A valine on a strand of the target, flanked by another valine and an aspartate, sat in the middle of the site this binder covered. The target was a transposase DDE domain-containing protein from Pseudomonadota, possibly just one domain of it, and the binder was a helical minibinder of 93 residues.

Target sequence: MKVKIISVHGHGDYDKEYVYLQALEDADIGHYVLADSTYNSNGTISNKVRHTYWFPDGIVKKGSYISLWTKPGENVVDTNSNGQTVHRYFWGLKEAVWNDDGDCAVLLEIGAWQLHRAKGK

Starting binder: SEIAEFNSLRKRIVAQLGGEISSETVAQLRSKIKKLERRMAASKSEYVKSQPEILASRIADFEAALKSGDKAKIRKAVNDLVFLAQTILVLLQ

Folding the sequences together gives this model.
């Protein structure tokens, strides 16, 4: 994993919630998917994800931050209150993703993917 | 900072979509992009070497959008161009 989840902020309000991440190495953020999950009764996480965000291709420099906002917005590079670089991404939803205290953010690193067109079925 | 300057130019163009977009603001953006292209050409970074083709595509989209006068196309094109430019600036630092 070249990117880690730091925190989830403002959960339960689509207009204010975001996931905060940091690049541990120079990486293509397009190799990552952010998903929501919830805990099973046995303490494991559910594999039945409902919301996913596959980051568009783009290089993030080691030590840079990434935010994924639930709300609509335009992707931008900006600085946080400490003057550190933040790459801001927007899911574009109008409903909160992390509603319950048992919800969690899951970061998936893509090793490979395959495309198949649904045409002709 | 240069990142902030790009964002300021983007915001000015977006704010002017309801009327006449300032030719001076567009010229300032073009000038900053030209400066960025020269810095990219001097870079040894493998990550930067793939970016000139992508940047040229975003510039072409922006110029076509301006010519069309389509406000939605201009908004999308300037946002995409500035985001890419800012991303490249971070790689160059």
């Amino acid at each position: 994993m070249k990117v880690k989840i730091i925190s989830v902020h403002g959960h339960g309000d689509y207009d204010k919630e975001y996931v905060y991440l940091q690049a541990l190495e120079d990486a293509d953020i397009g190799h990552y998917v952010l998903a929501d999950s919830t805990y099973n009764s046995n303490g494991t996480i559910s594999n039945k994800v409902r919301h996913t965000y596959w980051f568009p291709d783009g290089i993030v420099k080691k030590g840079s931050y990434i935010s994924l906002w639930t709300k609509p917005g335009e992707n931008v590079v900006d600085t946080n209150s400490n003057g550190q670089t933040v790459h801001r991404y927007f899911w574009g939803l109008k409903e909160a993703v992390w509603n319950d205290d048992g919800d969690c953010a899951v970061l998936l690193e893509i090793g490979a993917w395959q495309l198949h067109r649904a045409k002709g079925k | 900072s240069e990142i902030a300057e790009f964002n300021s130019l983007r915001k000015r163009i977006v704010a002017q979509l309801g009327g006449e977009i300032s030719s001076e603001t567009v010229a300032q953006l073009r000038s900053k992009i030209k400066k960025l292209e020269r810095r990219m050409a001097a870079s040894k970074s493998e990550y930067v070497k793939s970016q000139p083709e992508i940047l040229a595509s975003r510039i072409a989209d922006f110029e076509a959008a301006l010519k069309s006068g389509d406000k939605a196309k201009i908004r999308k094109a300037v946002n995409d161009l500035v985001f890419l430019a800012q991303t490249i600036l971070v790689l160059l630092q």

All the structures and effects described here came from computer prediction, and none was confirmed by experiment.

That valine was the target's V77. In the starting model, the binder's fourth helix lay across it and its neighbours, while the first helix reached it from the side and the third met the target's D26 and I59. Each variant was compared with the parent, meaning the best design up to that point. Substitutions always refer to the binder.

The first variant carried F83I. In the parent, F83 on the fourth helix rested against the target's N75, V76, V77 and Y89. Predicted affinity following F83I turned out far lower. The model could not place the variant with confidence, so there were no new contacts to read. Isoleucine is hydrophobic too, but it is shorter and branches next to the backbone, and it probably could not cover the patch spanned by the flat ring.

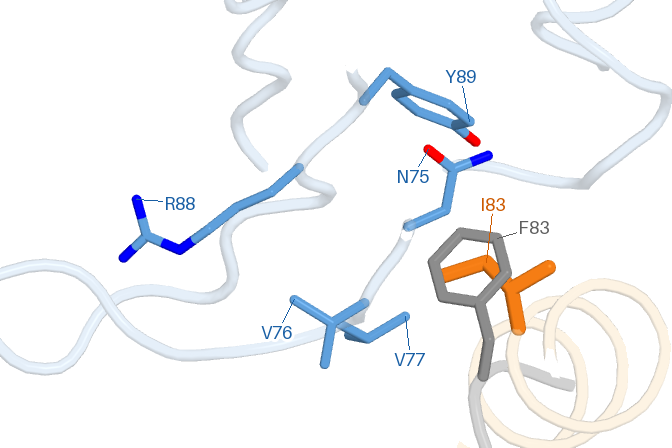
F83I near the target's N75, V76, V77 and Y89, with the old side chain in gray, the new one in orange and target residues in blue. Here and below, any dashes link polar atoms that lie close in one sampled model; only those that persist from model to model count as bonds in the text.

Two turns along that helix, the binder was altered by V90L, at a valine that lay against the target's K61 and T85. Its modelled grip was thereby loosened, and no reliable binding arrangement emerged. Leucine reaches farther than valine, so my guess is that it fitted poorly into the space beside the lysine and threonine.

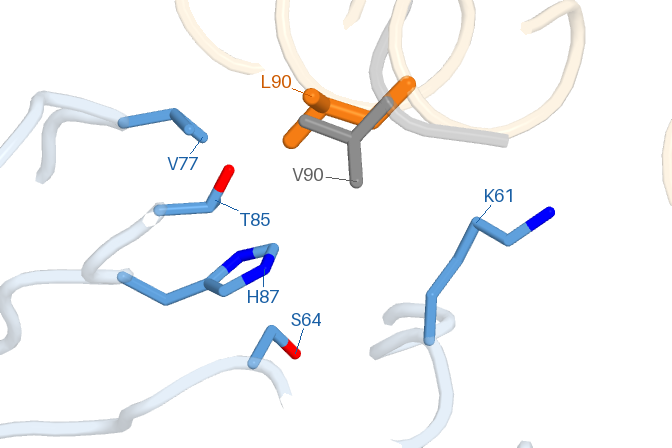
V90L with the target's K61, V77, T85 and H87.

Q86E changed a glutamine on the fourth helix that leaned on the target's V77 and hydrogen-bonded to its backbone. Judged against the parent, this variant's predicted hold was looser, and its position on the target was uncertain. Glutamate has nearly the same shape but cannot ordinarily donate a hydrogen bond. It may have lost the backbone link while putting a negative charge against a hydrophobic residue.

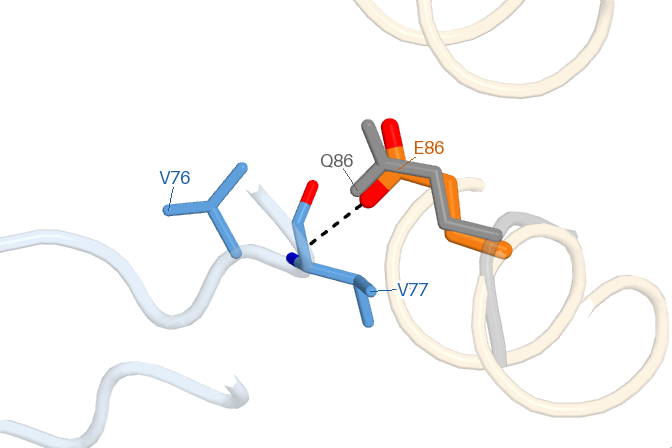
Q86E beside the target's V76 and V77.

L84A shortened a fourth-helix leucine that had no consistent contact with the target. The prediction was that it likely disfavored complex formation, and the model no longer settled on a placement. Target contacts did not explain this. Possibly the leucine helped hold the binder's own helices together, supporting the neighbouring F83.

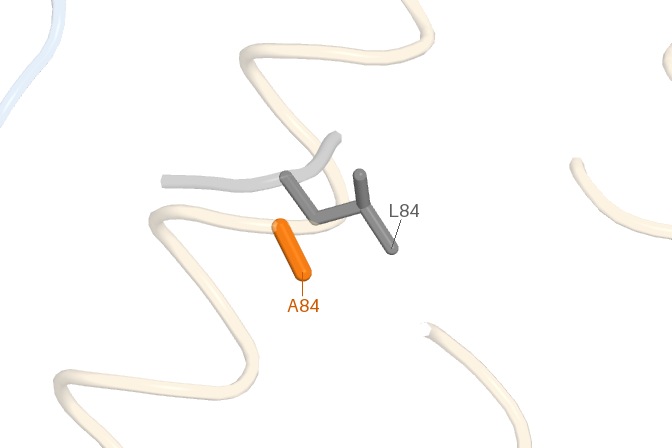
L84A, with no target residue close enough to be drawn.

Q86W put a tryptophan in place of the glutamine that touched the target's V77 and bonded to its backbone. The way I saw the prediction, this was a large loss for binding. No dependable complex came out of it. The bulky indole probably could not fit against the strand or reproduce the amide's hydrogen bond. Together with Q86E, this suggested that the position needed both a slim shape and a suitable donor.

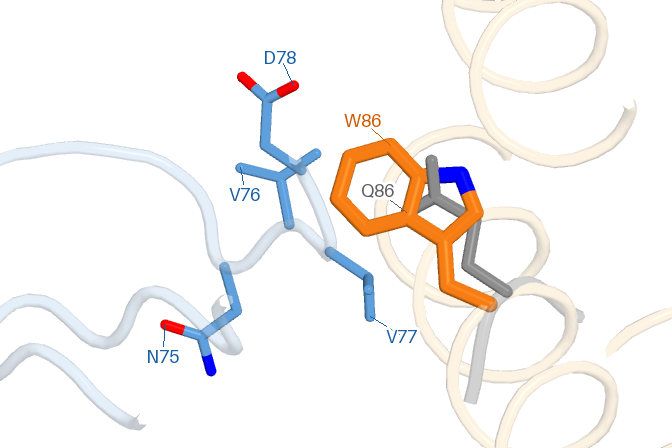
Q86W laid onto the parent's pose, with the target's N75, V76, V77 and D78.

N79D and F83T came together in the next variant. N79, on the fourth helix, had touched and hydrogen-bonded to the target's E74, while F83 had covered N75, V76, V77 and Y89. Computed affinity following the pair turned out much lower, with no trustworthy docking. Aspartate could have repelled E74, and threonine offered little surface in place of the ring, but this variant alone could not divide the blame.

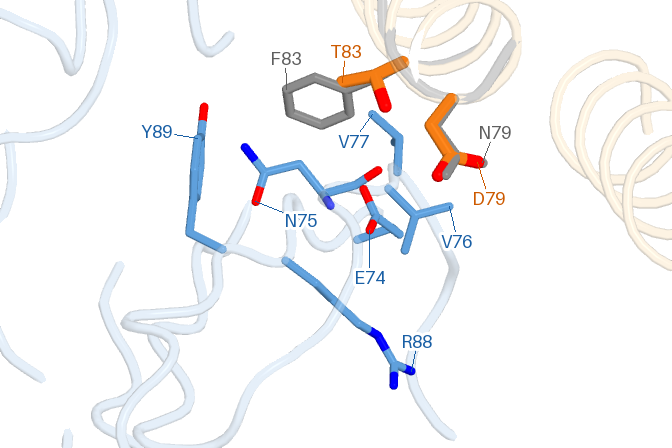
N79D and F83T laid onto the parent's pose, with the target's E74, N75, V76, V77 and Y89.

The binder was next altered by F83Y and Q93I, at the ring over the target's V76 and V77 and at the terminal glutamine, whose backbone hydrogen-bonded to the target's K61. Its predicted grip was thereby loosened, and the placement became doubtful. Tyrosine kept the ring but added a hydroxyl, which may have lacked room or a partner. A backbone bond needs no particular side chain, yet I could not rule out a cost from Q93I.

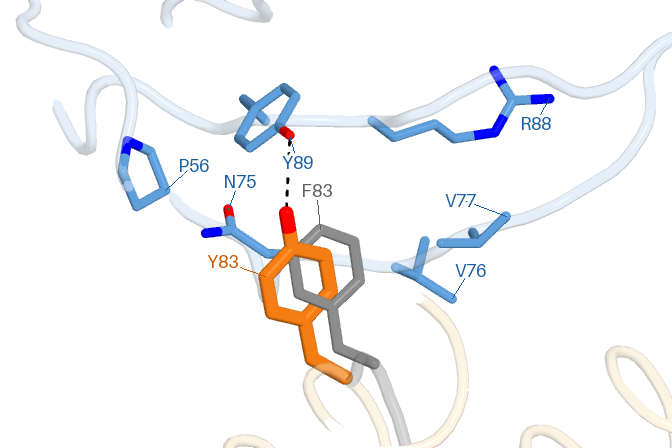
F83Y with the target's N75, V76, V77 and Y89.

N79D was then tried alone, replacing the asparagine that bonded to the target's E74. Judged against the parent, its modelled hold was looser, again without a convincing arrangement on the target. Swapping the amide for a carboxylate likely turned a hydrogen bond into repulsion between like charges. The drop was smaller than for the earlier pair, which suggested that F83T had added a penalty of its own.

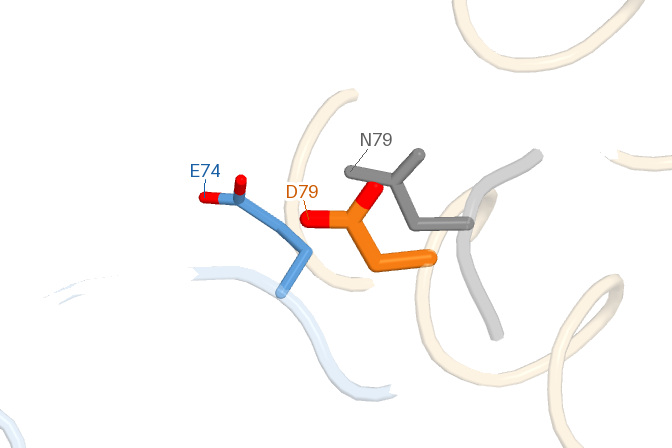
N79D next to the target's E74.

Y47L moved to the third helix, where the tyrosine sat against the target's D26 and I59. In the prediction it likely favored complex formation, and this variant became the parent. Leucine touched the same residues, so the contacts did not reveal the reason. A smaller aliphatic side chain may simply have nested better against I59, and the tyrosine hydroxyl appeared dispensable.

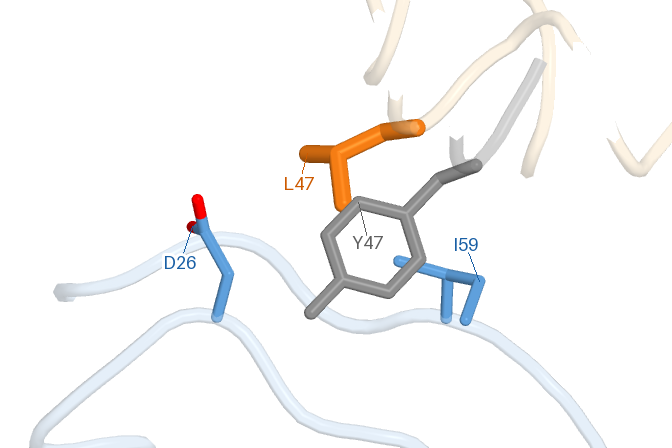
Y47L with the target's D26 and I59.

I3L changed a first-helix isoleucine that touched the target's V77. As I read the model, it was a gain for binding, and it was carried forward alongside Y47L. Leucine still rested on V77. With the same size and different branching, it may have met the valine at a better angle, and leucine also tends to suit a helix better than isoleucine does.

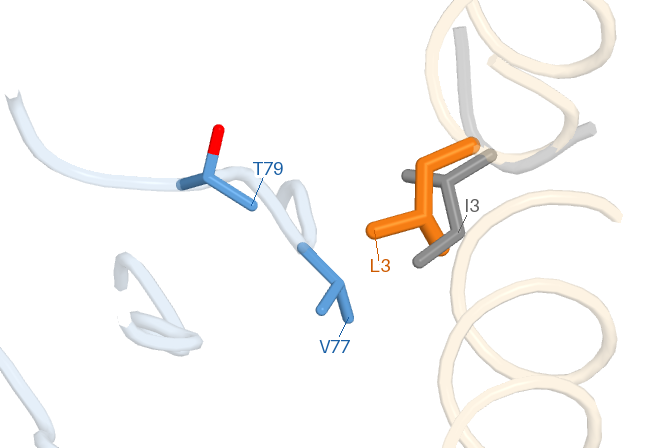
I3L near the target's V77 and T79.

I54K and T87Q were introduced together. I54, on the third helix, had no regular target contact, and T87, on the fourth, only grazed the target's I59, V77 and H87. Predicted affinity following the two turned out higher, and both joined the parent. The binder's Q87 now lay against the target's H87 and hydrogen-bonded to both H87 and Y89, while K54 just brushed the target's D28 and D57. Elsewhere, the target's K61 lost a hydrogen bond to the backbone of V90 and its contact with L91. The longer reach of glutamine looked like the main benefit, with lysine perhaps helping near the acidic loops, but neither substitution was tested alone.

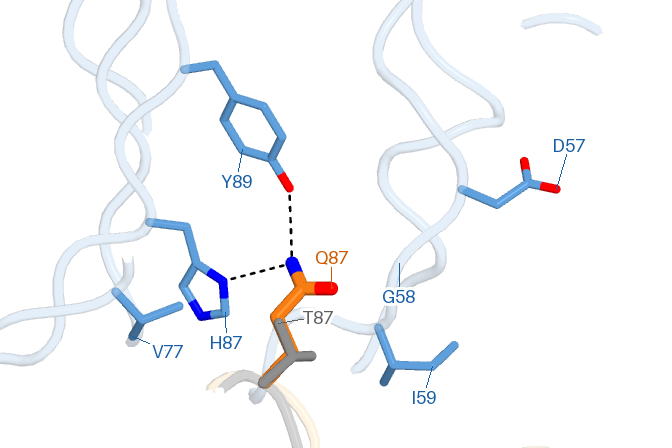
T87Q with the target's I59, V77, H87 and Y89.

This new parent was altered by L3M and L91Y, at leucines that touched the target's V77 and I59, respectively. Its computed grip was thereby loosened. M3 reached the target's D78 as well as V77, and Y91 hydrogen-bonded to D26 while lying against D26, I59 and K61. The binder's L47 also picked up the target's A27, Q51 met I59, and K54 formed a salt bridge with D28. These added contacts did not account for the loss, and neither substitution could be singled out. A busier interface was not necessarily a better one.

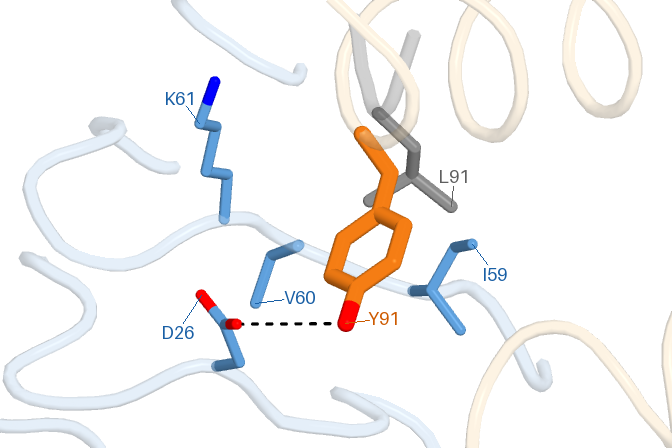
L91Y with the target's D26, I59, V60 and K61.

E37Q removed a charge on the second helix, at a residue with no lasting target contact. Judged against the parent, the variant's predicted hold was neither appreciably firmer nor looser, and the substitution was not kept. The glutamine likewise stayed clear of the target, so this charge probably mattered little to the interface.

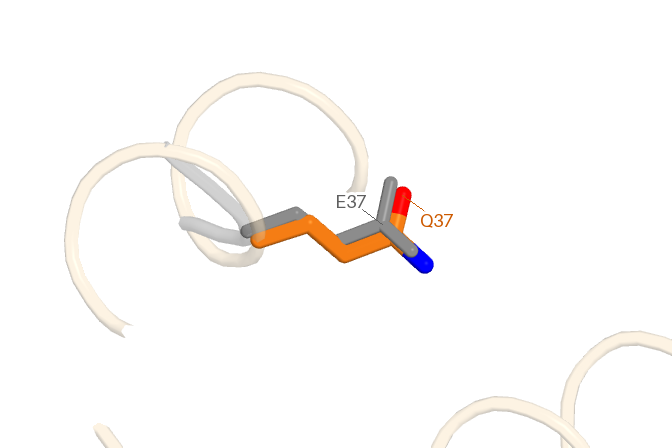
E37Q, with no target residue near enough to be shown.

L3R was combined with V90I, changing the leucine on the target's V77 and the valine on its K61 and T85. According to the prediction, the pair likely disfavored complex formation, and strongly. R3 still touched V77 and added a hydrogen bond to the target's T79, while I90 kept the old contacts and also reached V77. The binder's K54 formed a salt bridge with the target's D28, and L91 regained K61. A charged side chain beside V77 may have been costly, or isoleucine may have crowded position 90, as I had suspected of leucine. The contacts did not settle which.

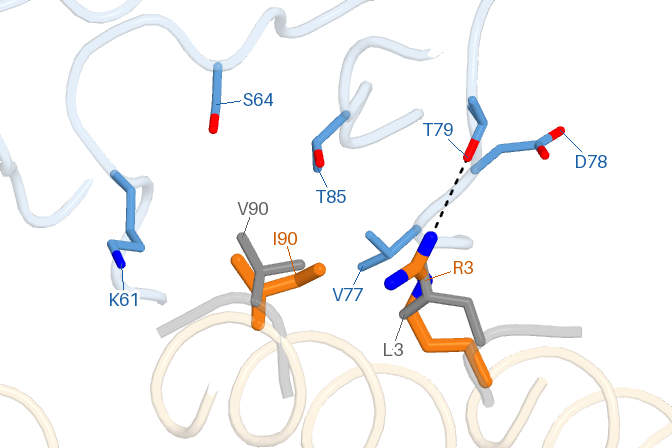
L3R and V90I with the target's K61, V77, T79 and T85.

Q93W replaced the terminal glutamine, which by this stage made only glancing contact with the target's K61. I took the modelled result as a loss for binding. Tryptophan merely skimmed the target's K61 and T85. A large hydrophobic group at a loose chain end probably found nowhere to bury itself, although such faint contacts offered little explanation for the drop.

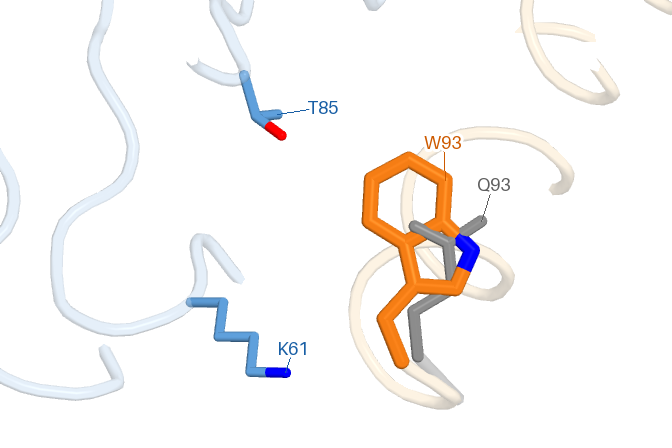
Q93W near the target's K61 and T85.

F83N put a small amide where the ring had lain across the target's N75, V76, V77 and Y89. Expected affinity following F83N turned out far lower, and the model could not position the binder reliably. Asparagine presumably gave up most of the hydrophobic coverage and brought polar atoms to a patch that offered them little in return.

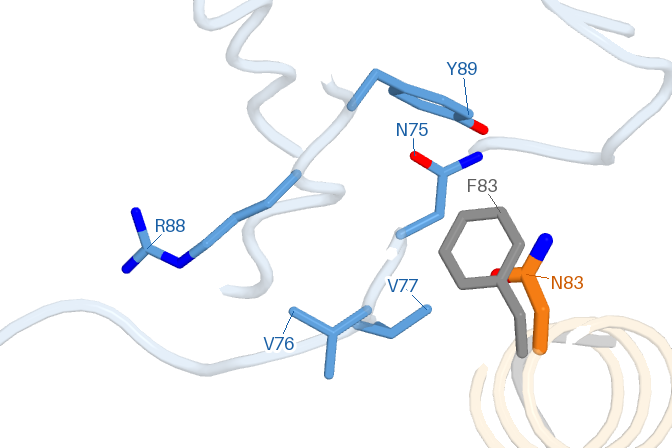
F83N with the target's N75, V76, V77 and Y89.

The binder was also altered by F83L, at that same ring on the target's N75, V76, V77 and Y89. Its predicted grip was thereby loosened. Leucine held on to N75 and V76 but no longer reached V77 or Y89, and the binder's Q87 lost both its hydrogen bond and its packing with the target's H87. The penalty was milder than with isoleucine or asparagine. Leucine seemed able to fill part of the space, while the full ring may also have kept the helix seated so that Q87 could reach H87.

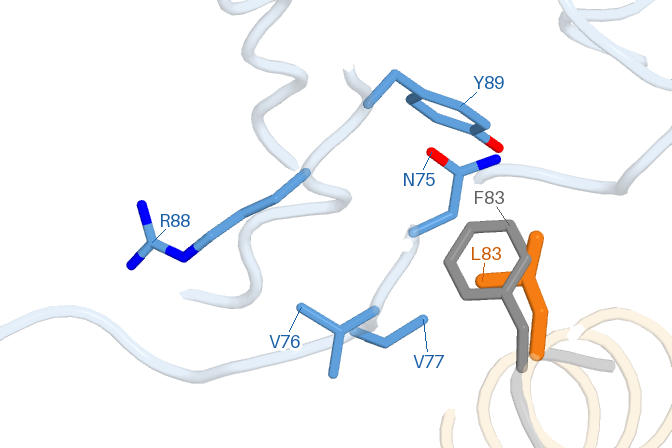
F83L with the target's N75, V76, V77 and Y89.

Q87Y replaced the glutamine that rested on the target's H87 and hydrogen-bonded to H87 and Y89. Judged against the parent, this variant's computed hold was far looser, with no credible placement. Tyrosine can form hydrogen bonds, but its rigid ring would put the polar group somewhere quite different. Threonine had apparently been too short here, and tyrosine was probably too bulky.

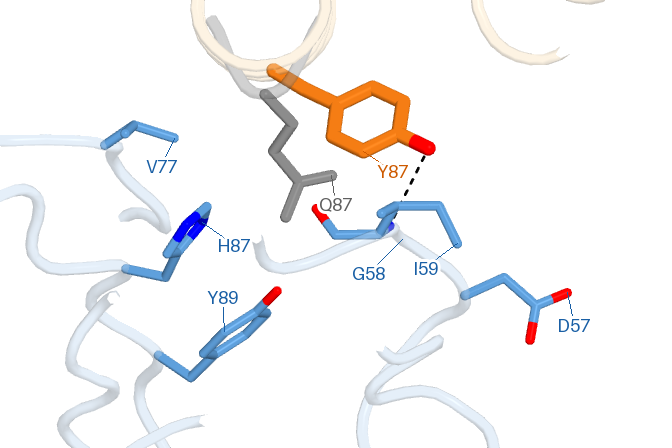
Q87Y with the target's I59, V77, H87 and Y89.

N7A trimmed a first-helix asparagine that touched the target's V76. In the model, it likely disfavored complex formation. Alanine made no persistent target contact, and although the binder's K54 gained a salt bridge with the target's D28, that did not make up the difference. The asparagine probably supplied useful packing against V76 despite being polar.

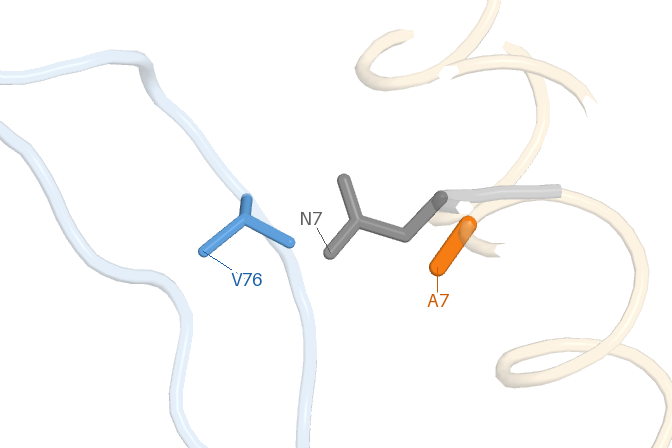
N7A beside the target's V76.

The best design overall was therefore the parent carrying I3L, Y47L, I54K and T87Q. It was predicted to bind far better than the starting design, and its interface was modelled with confidence.

Final binder: SELAEFNSLRKRIVAQLGGEISSETVAQLRSKIKKLERRMAASKSELVKSQPEKLASRIADFEAALKSGDKAKIRKAVNDLVFLAQQILVLLQ

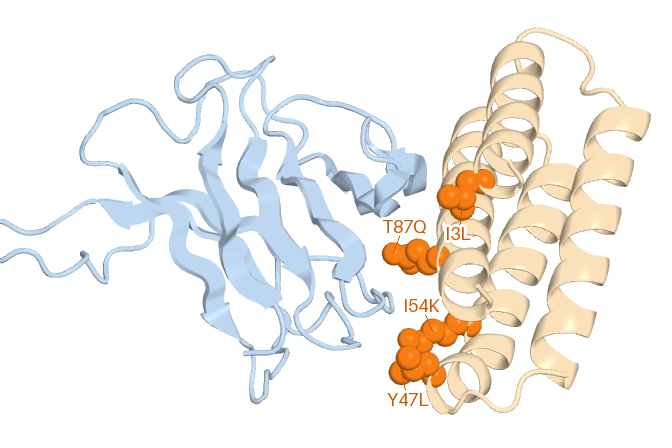
The whole final complex, with the target in pale blue, the binder in pale orange and the side chains that differ from the start as orange spheres.

For this target, the predictions favored a helix laid across V76 and V77, with phenylalanine at binder position 83 reaching from N75 to Y89. Every variant that replaced that ring fared worse. Around it they favored neutral amides: N79 for the target's E74, Q86 for the backbone of V77, and Q87 for H87 and Y89. Compact aliphatic side chains suited the edges, with leucine at 3 on the target's V77, leucines at 47 and 91 on I59, and valine at 90 against K61 and T85. The first helix also contributed N7 against the target's V76 and R10 against E74, though R10 was never varied. Lysine at 54 was compatible with the nearby acidic loops, but its own contribution remained unresolved.

The predictions argued against acidic residues at binder positions 79 and 86, bulky aromatics at 86, 87 and 93, larger side chains at 90, and trimming N7 or L84 to alanine. Extra contacts and salt bridges also appeared in variants predicted to bind worse, so the modelled preference was for side chains that closely matched their part of the target in shape and polarity.